The target is a bacterial HigA family addiction module antidote protein: MARTPIHPGEILADELEETGLSAKKLADMIDVPPNRLYQIIAGKRSMTADTALRLGQYFGMAADFWMNLQTAYELDLARQQNGKAIQRIPKRSETAEPRPAA

The starting binder is an antibody Fv with a heavy and a light chain: VH: QVQLVQSGAEVKKPGASVKVSCKASGYTFTNSSIEWVRQAPRQGLEWMGEIDPLDAVTQLNQKFKDRVTMTRDTSTSTVYMELSSLRSEDTAVYYCARDKAARGFDYWGQGTLVTVSS VL: DIVMTQTPLSLSVTPGQPASISCRSSQSLVSSEGDTNLYWYLHKPGQPPQLLIYELSNRFSGVPDRFSGSGSGTDFTLKISRVEAEDVGVYYCMQNFEGPYTFGGGTKVEIK

Predicted structure:
């Protein structure tokens, strides 16, 4: 393994480069603090639902796009950090008592 | 009418902490960061850091990183700046200001004098 | 950190005469879109600082047209065409191009 998980901020940075728009100008247009976007782009801060909705409105895409990126990032990161411990958790089918017949 | 109203003046001894409040009104509290700027006697303006009220994430001036805590209460639209391990050079007027991206720090609180003396 | 250097440290101006304040940044403040992240504030005695000019040359709401800002990517000027008694105070340039946000050392303007 393990490649660095892809943060939604990397995709946001690509969109800004493609459009020629600065993060400060985008923050002004979607009415959010500039540092919120700077830190997301740097991979230091989570994409939140409020920000995802504002970005979705501005770029003309569903907010789900940004939220799905954040979810995938968090799962990737957690697997890399805790995967061994998580895999030791027994599956319910291996430990569950059968339910009584109705 | 955007308004930032700060708590009153404080007198503290060296080694103590001070917590200054800044209550915002006239705009959507979570849409703008709040900046903290101080001015010591006969000195210029010094940026201390900012807080995003949405999730309380901060950006702090490295000079203050270990001594400054910023928090907020969205139910009262209030931010707080706490400076610990006070020294005499921390005597200053502390301002909060709203950061509006292109316009910068467009509205400021009235200031809070903090005096640190033995 | 971006260093902001102001000159002069103080000005003594006859009422009705022009004043000019310089500010220099240690690196360019120009964004990829061509906007210049340079701001001017006035700190009058007994009041909090107030915004005068945003993004190099735009006057904030309520600021008289005798105030104008200009400059390049690193060299900036605030001009007051006719100084009035109400213009007394300390003027600061500020950058928000990158954190930490930094101010110039200030220029005190007084009436002779």
């Amino acid at each position: 393994m393990a490649r660095t998980p892809i943060h939604p901020g990397e995709i946001l940075a690509d969109e800004l480069e493609e459009t020629g728009l600065s993060a400060k100008k985008l923050a002004d247009m979607i009415d959010v603090p500039p540092n919120r976007l700077y830190q997301i782009i740097a991979g230091k801060r989570s994409m939140t639902a409020d920000t995802a909705l504002r970005l979705g409105q501005y770029f003309g895409m569903a907010a789900d796009f940004w939220m799905n990126l954040q979810t995938a990032y968090e799962l990737d990161l957690a697997r890399q950090q805790n995967g061994k411990a998580i895999q030791r958790i027994p599956k319910r089918s291996e430990t569950a008592e059968p339910r009584p017949a109705a | 009418q955007v308004q930032l109203v700060q708590s009153g003046a404080e007198v503290k001894k060296p080694g103590a902490s001070v917590k200054v409040s800044c209550k915002a009104s006239g705009y959507t509290f979570t849409n703008s960061s709040i900046e903290w700027v101080r001015q010591a006697p006969r000195q210029g303006l010094e940026w201390m850091g900012e807080i995003d009220p949405l999730d309380a994430v901060t950006q702090l001036n490295q000079k203050f990183k270990d001594r400054v805590t910023m928090t907020r209460d969205t139910s009262t639209s209030t931010v707080y700046m706490e400076l610990s391990s006070l020294r005499s050079e921390d005597t200053a007027v502390y301002y909060c200001a709203r950061d509006k991206a292109a316009r910068g720090f467009d509205y400021w609180g009235q200031g809070t004098l903090v005096t640190v003396s033995s | 950190d971006i260093v902001m250097t102001q000159t002069p440290l103080s000005l003594s101006v006859t009422p009705g005469q022009p004043a000019s304040i310089s500010c220099r940044s240690s690196q360019s403040l120009v964004s990829s879109e061509g906007d210049t992240n340079l701001y001017w504030y006035l700190h009058k005695p007994g009041q909090p600082p107030q915004l005068l000019i945003y993004e190099l040359s735009n006057r904030f709401s309520g600021v008289p047209d005798r105030f104008s800002g200009s400059g390049s990517g690193t060299d900036f000027t605030l001009k007051i065409s006719r100084v009035e008694a109400e213009d007394v105070g300390v003027y600061y340039c500020m950058q928000n191009f990158e954190g930490p946000y930094t101010f110039g050392g200030g220029t005190k303007v007084e009436i002779k």

Residues are numbered sequentially along each chain, not by an antibody scheme. The site on the target runs from the basic pair K24 and K25, past acidic D28 and D31 and the prolines P33 and P34, to N35, Q39 and the arginines R36, R45 and R54. The light chain faces the lysines, and the heavy chain covers the rest. All structures and binding outcomes here are computer predictions, not measurements. Each variant is compared with the template, the best design so far.

The first swap, heavy E50F in CDR-H2, essentially leaves predicted binding as it was. The glutamate rests against target N35, but the phenylalanine cannot be placed reliably, so the contacts do not explain the tie. The template is unchanged.

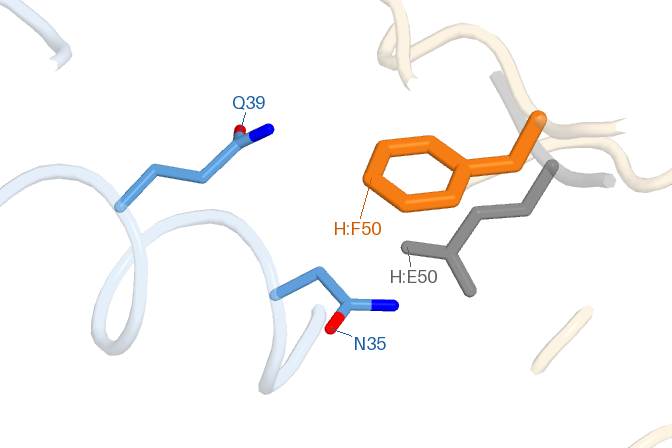
Heavy E50F beside target N35 and Q39, with the old side chain in gray, the new one in orange and target residues in blue. The close-ups each come from a single predicted structure, whose polar contacts are dashed; the discussion ignores those that don't recur across predictions.

Pairing light D35W in CDR-L1 with light N96Y in CDR-L3 preserves predicted binding. The tryptophan lies against target K25, which the aspartate only grazes, and light E55 gains a salt bridge to that lysine. The tyrosine trades a hydrogen bond to target K24 for packing. Gains and losses may cancel, and neither swap is kept.

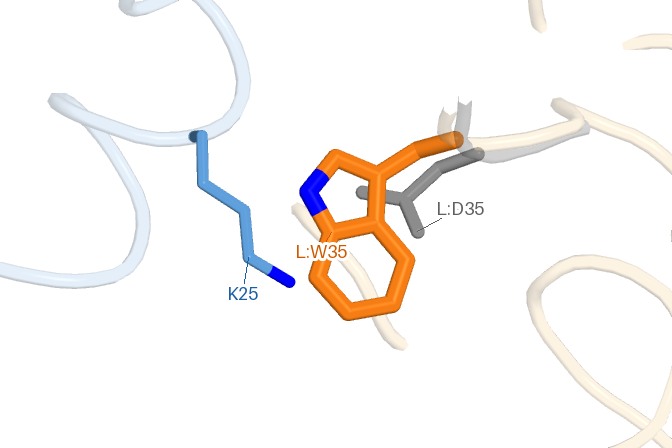
Light D35W beside target K25.

Given heavy A102I in CDR-H3, the binder is predicted to bind more readily. Alanine scarcely reaches target K24 and D28, whereas isoleucine settles against K25 and D28, probably filling spare room beside the helix. Light E33 also gains hydrogen bonds to target S22. This variant becomes the template.

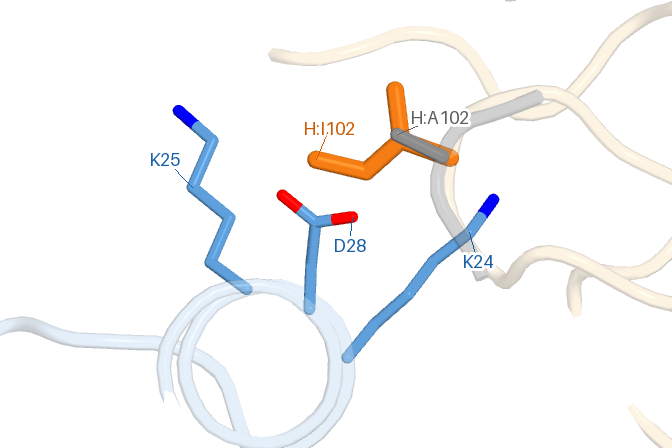
Heavy A102I with target K24, K25 and D28.

With heavy S33M in CDR-H1, modelled binding is far weaker than the template's. The small serine sits against target P33, and the methionine has no dependable placement. Crowding is a plausible cause, though no contact confirms it. Serine stays.

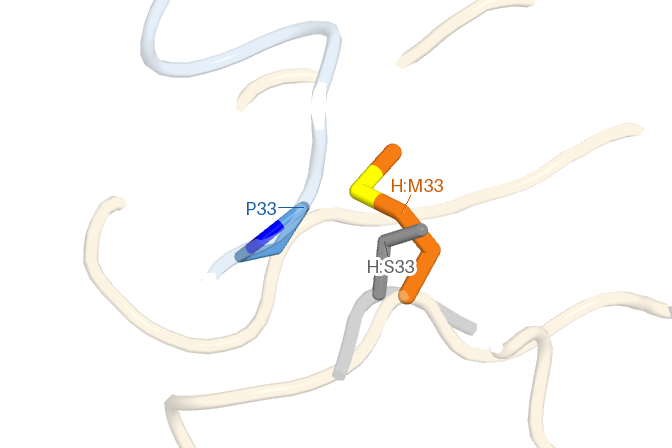
Heavy S33M beside target P33.

The heavy N31L variant, also in CDR-H1, looks like a step backward in predicted binding. Asparagine hydrogen-bonds to target D31 and R54, while leucine merely leans on R54. Losing polar bonds to these charged neighbors likely explains the decline, and the swap is dropped.

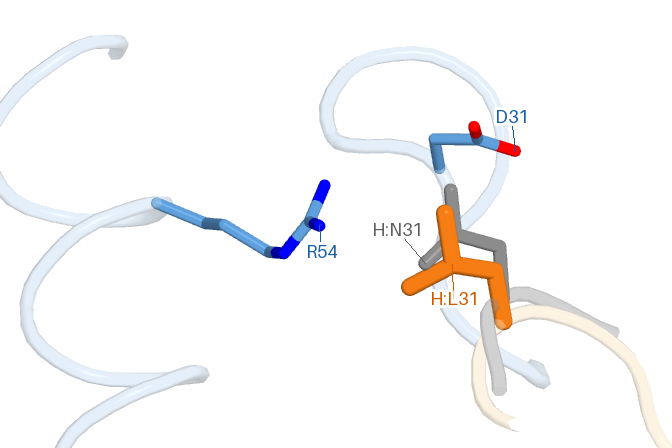
Heavy N31L with target D31 and R54.

What heavy V57Y in CDR-H2 and heavy I102R in CDR-H3 do together is reduce predicted binding. Tyrosine keeps valine's contact with target R45 and adds packing and a hydrogen bond to Q39. Arginine lies against target K24 and D28 instead of K25 and D28, forming no salt bridge. A positive charge near the lysines may be costly, but the two effects cannot be separated. Both swaps are set aside.

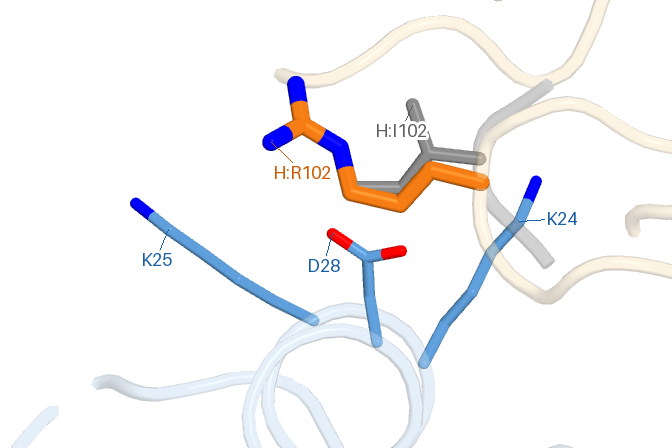
Heavy I102R with target K24, K25 and D28.

The consequence of light E33D in CDR-L1 with light N96D in CDR-L3 is stronger predicted binding. Light D96 turns a hydrogen bond to target K24 into a salt bridge. The shorter light D33 gives up target L21 and the S22 backbone, yet retains a hydrogen bond to S22 and a salt bridge to K25. Elsewhere, heavy L54 gains contact with target D50. The added charge plausibly suits the lysines, although neither swap is tested alone. Both enter the template.

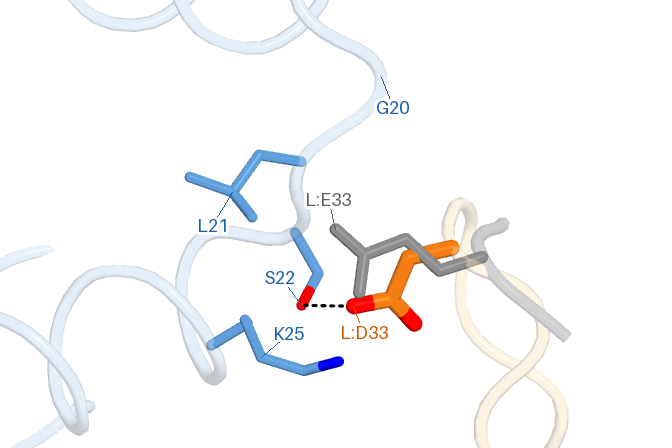
Light E33D with target G20, L21, S22 and K25.

Carrying light S32G in CDR-L1, the binder is expected to bind as before. Serine only brushes target L21 and S22, and glycine makes no lasting contact, so there seems to be little to lose. The template keeps serine.

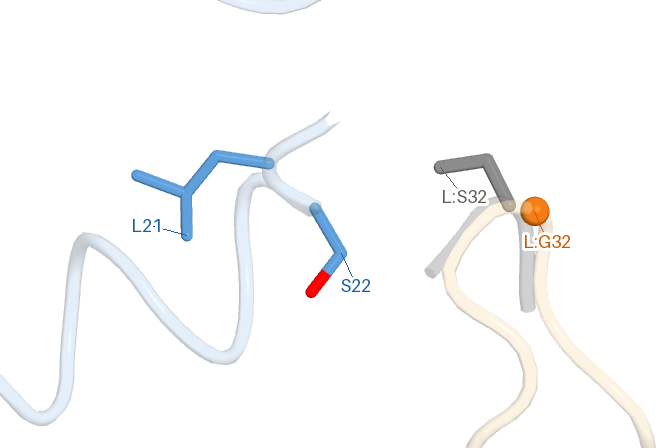
Light S32G near target L21 and S22.

With heavy N31D in CDR-H1 and heavy A101D in CDR-H3, computed binding is far weaker. Heavy D31 forms a salt bridge to target R54 but sits close to target D31, formerly a hydrogen-bond partner. Heavy A101 nestles against target D28 and P34, whereas its replacement leaves P34 and brings negative charge near target D28 and D31. Light D33 also loses its salt bridge to target K25. Repulsion at either or both positions probably outweighs the new bridge, and the pair is rejected.

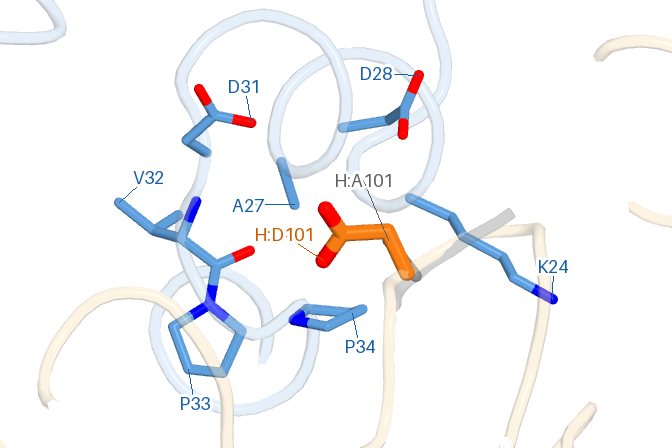
Heavy A101D among target K24, A27, D28, D31 and P34.

The variant combining heavy T30D in CDR-H1 and heavy D52W in CDR-H2 looks like a large step backward in predicted binding. In the template, heavy T30 makes a backbone hydrogen bond to target R36, while heavy D52 touches target P33 and forms salt bridges with R36 and R45. Neither new residue can be positioned with confidence. Loss of the salt bridges is a reasonable but unproven explanation, and neither swap is kept.

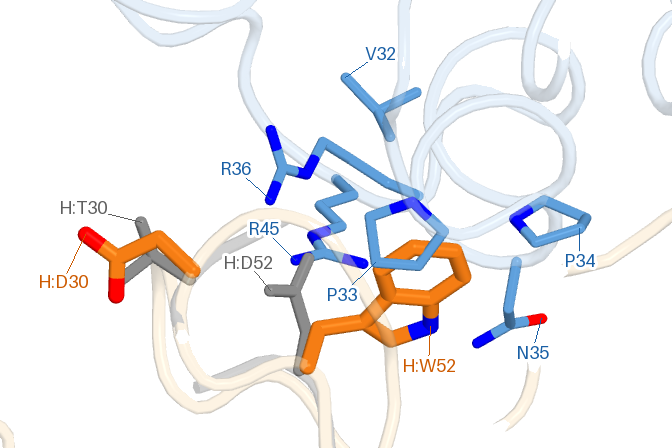
Heavy D52W and T30D laid onto the template's pose, near target P33, N35, R36 and R45.

The joint effect of heavy N31R in CDR-H1 and heavy A101N in CDR-H3 is to reduce predicted binding. Arginine replaces the asparagine's hydrogen bonds with a salt bridge to target D31, but approaches the like-charged R54, mirroring the difficulty with aspartate. Heavy N101 keeps alanine's contacts with target D28 and P34, while heavy T30 loses its bond to target R36. Either swap could be responsible, and the template stands.

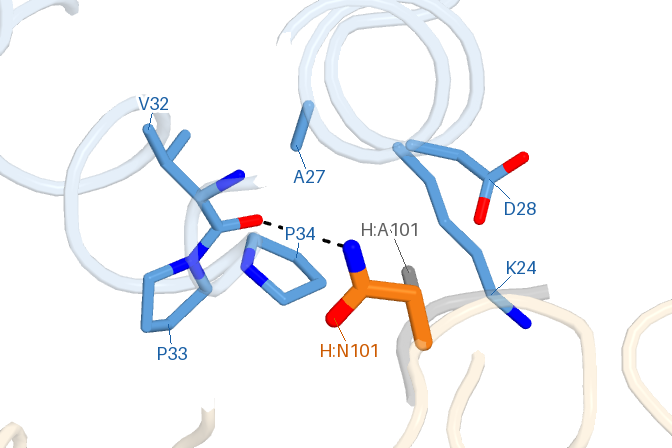
Heavy A101N among target K24, A27, D28 and P34.

Light Y39W in CDR-L1 results in weakened predicted binding. Tyrosine hydrogen-bonds to target K24, but tryptophan only rests against it, and heavy D52 loses touch with target P33. The lysine appears to prefer the hydroxyl to a larger ring, so tyrosine remains.

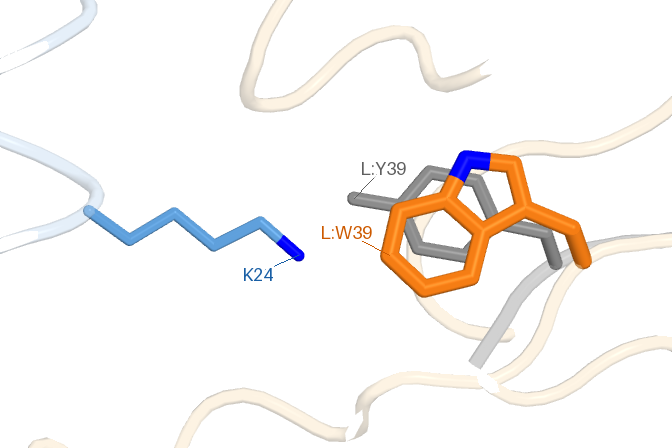
Light Y39W beside target K24.

After heavy D99L in CDR-H3, the binder is predicted to bind more readily. Aspartate hardly meets target P34, whereas leucine packs against it. A nonpolar partner for the proline ring apparently matters more than the contact lost between heavy D52 and target P33. The swap joins the template.

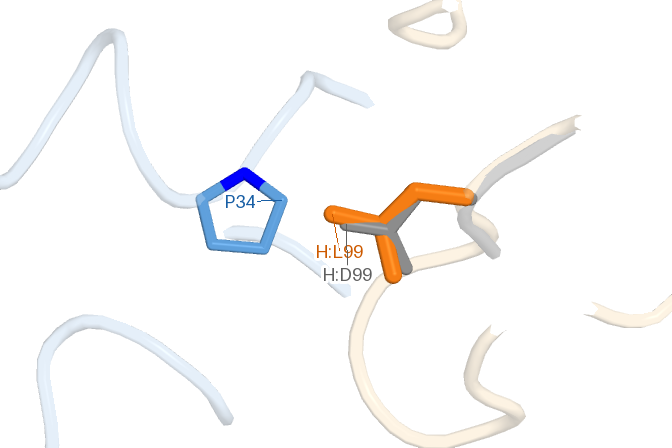
Heavy D99L beside target P34.

With light S32M in CDR-L1, modelled binding is about the same as the template's. Serine skims target S22, and methionine does no more with target E17 and L21. Like the glycine variant, this suggests a peripheral position. The swap is not adopted.

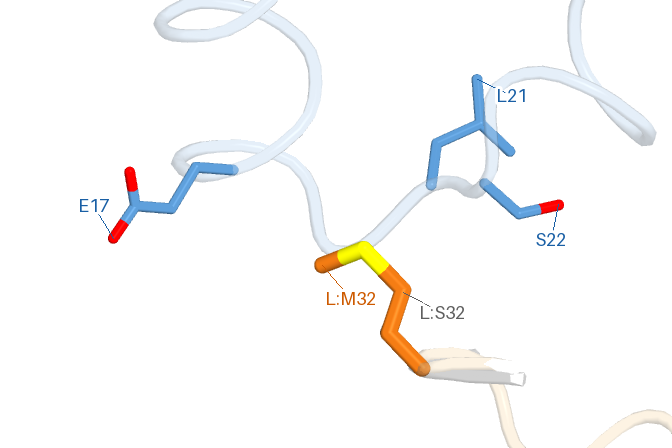
Light S32M near target E17, L21 and S22.

The light E55Q variant in CDR-L2 looks neutral for predicted binding. A salt bridge to target K24 fades to a glancing contact, and heavy A101 loses its packing with target P34. The lysine's other partners, including light D96, may make this bridge dispensable. Glutamate is retained.

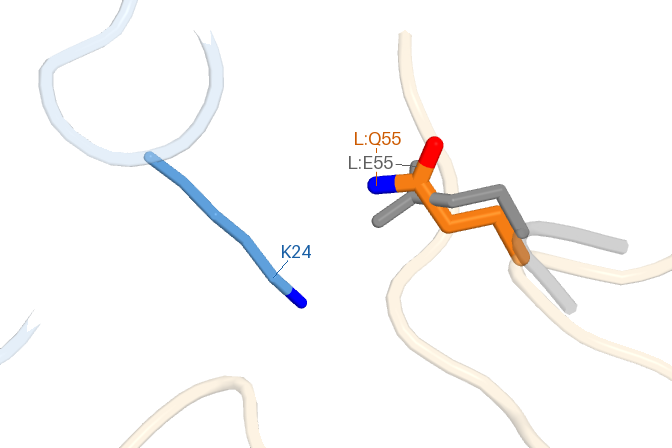
Light E55Q beside target K24.

Heavy T30I in CDR-H1 leaves predicted binding essentially unchanged. Both residues hydrogen-bond to target R36 through the backbone, which probably explains why this exchange is tolerated. Threonine stays.

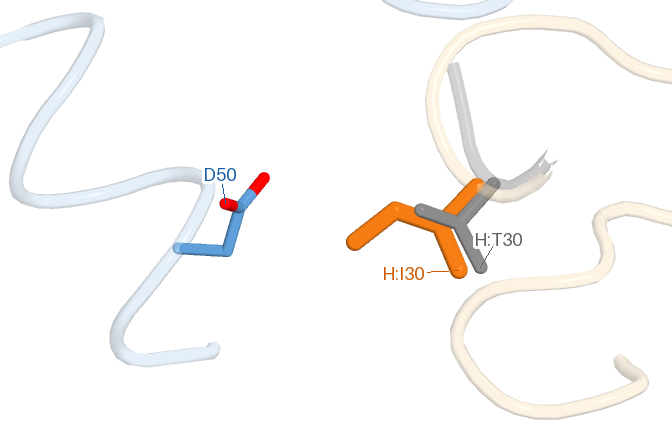
Heavy T30I near target D50.

The best design overall carries heavy D99L and A102I with light E33D and N96D: VH: QVQLVQSGAEVKKPGASVKVSCKASGYTFTNSSIEWVRQAPRQGLEWMGEIDPLDAVTQLNQKFKDRVTMTRDTSTSTVYMELSSLRSEDTAVYYCARLKAIRGFDYWGQGTLVTVSS VL: DIVMTQTPLSLSVTPGQPASISCRSSQSLVSSDGDTNLYWYLHKPGQPPQLLIYELSNRFSGVPDRFSGSGSGTDFTLKISRVEAEDVGVYYCMQDFEGPYTFGGGTKVEIK

It is predicted to bind far better than the starting design, with moderate confidence in the modelled interface.

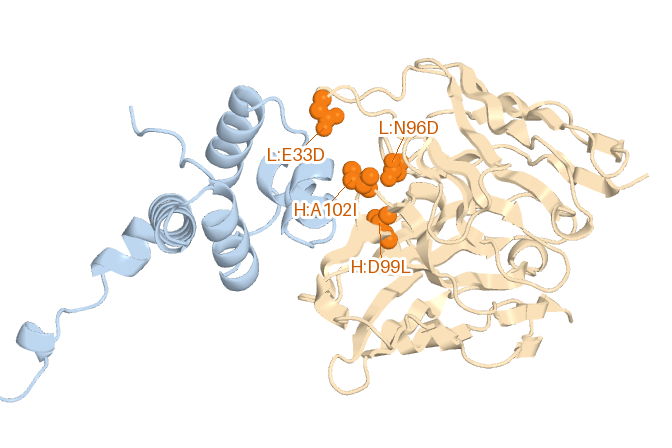
The final complex, with the target in pale blue, the binder in pale orange and the side chains that differ from the start as orange spheres.

Against this target, the predictions favor acidic and hydrogen-bonding side chains around the lysines. Light D96, Y39 and N37 engage target K24, and light D33 and D35 pair with K25, while the charge on light E55 appears optional. In CDR-H3 they favor nonpolar packing, with leucine at heavy 99 against target P34, isoleucine at heavy 102 against K24 and D28, and alanine at heavy 101. Alongside these, heavy K100 forms a salt bridge to target D31.

The favored design also keeps a small residue at heavy 33 against target P33, a neutral amide at heavy 31 between target D31 and R54, and aspartates at heavy 52 and 55 facing the target's arginines. The predictions argue against bulk at heavy 33 and against trading the hydrogen bonds of heavy N31 or light Y39 for packing alone. Less certainly, because those swaps come in pairs, they disfavor either charge at heavy 31, an acid at heavy 101, arginine at heavy 102 and a large aromatic at heavy 52.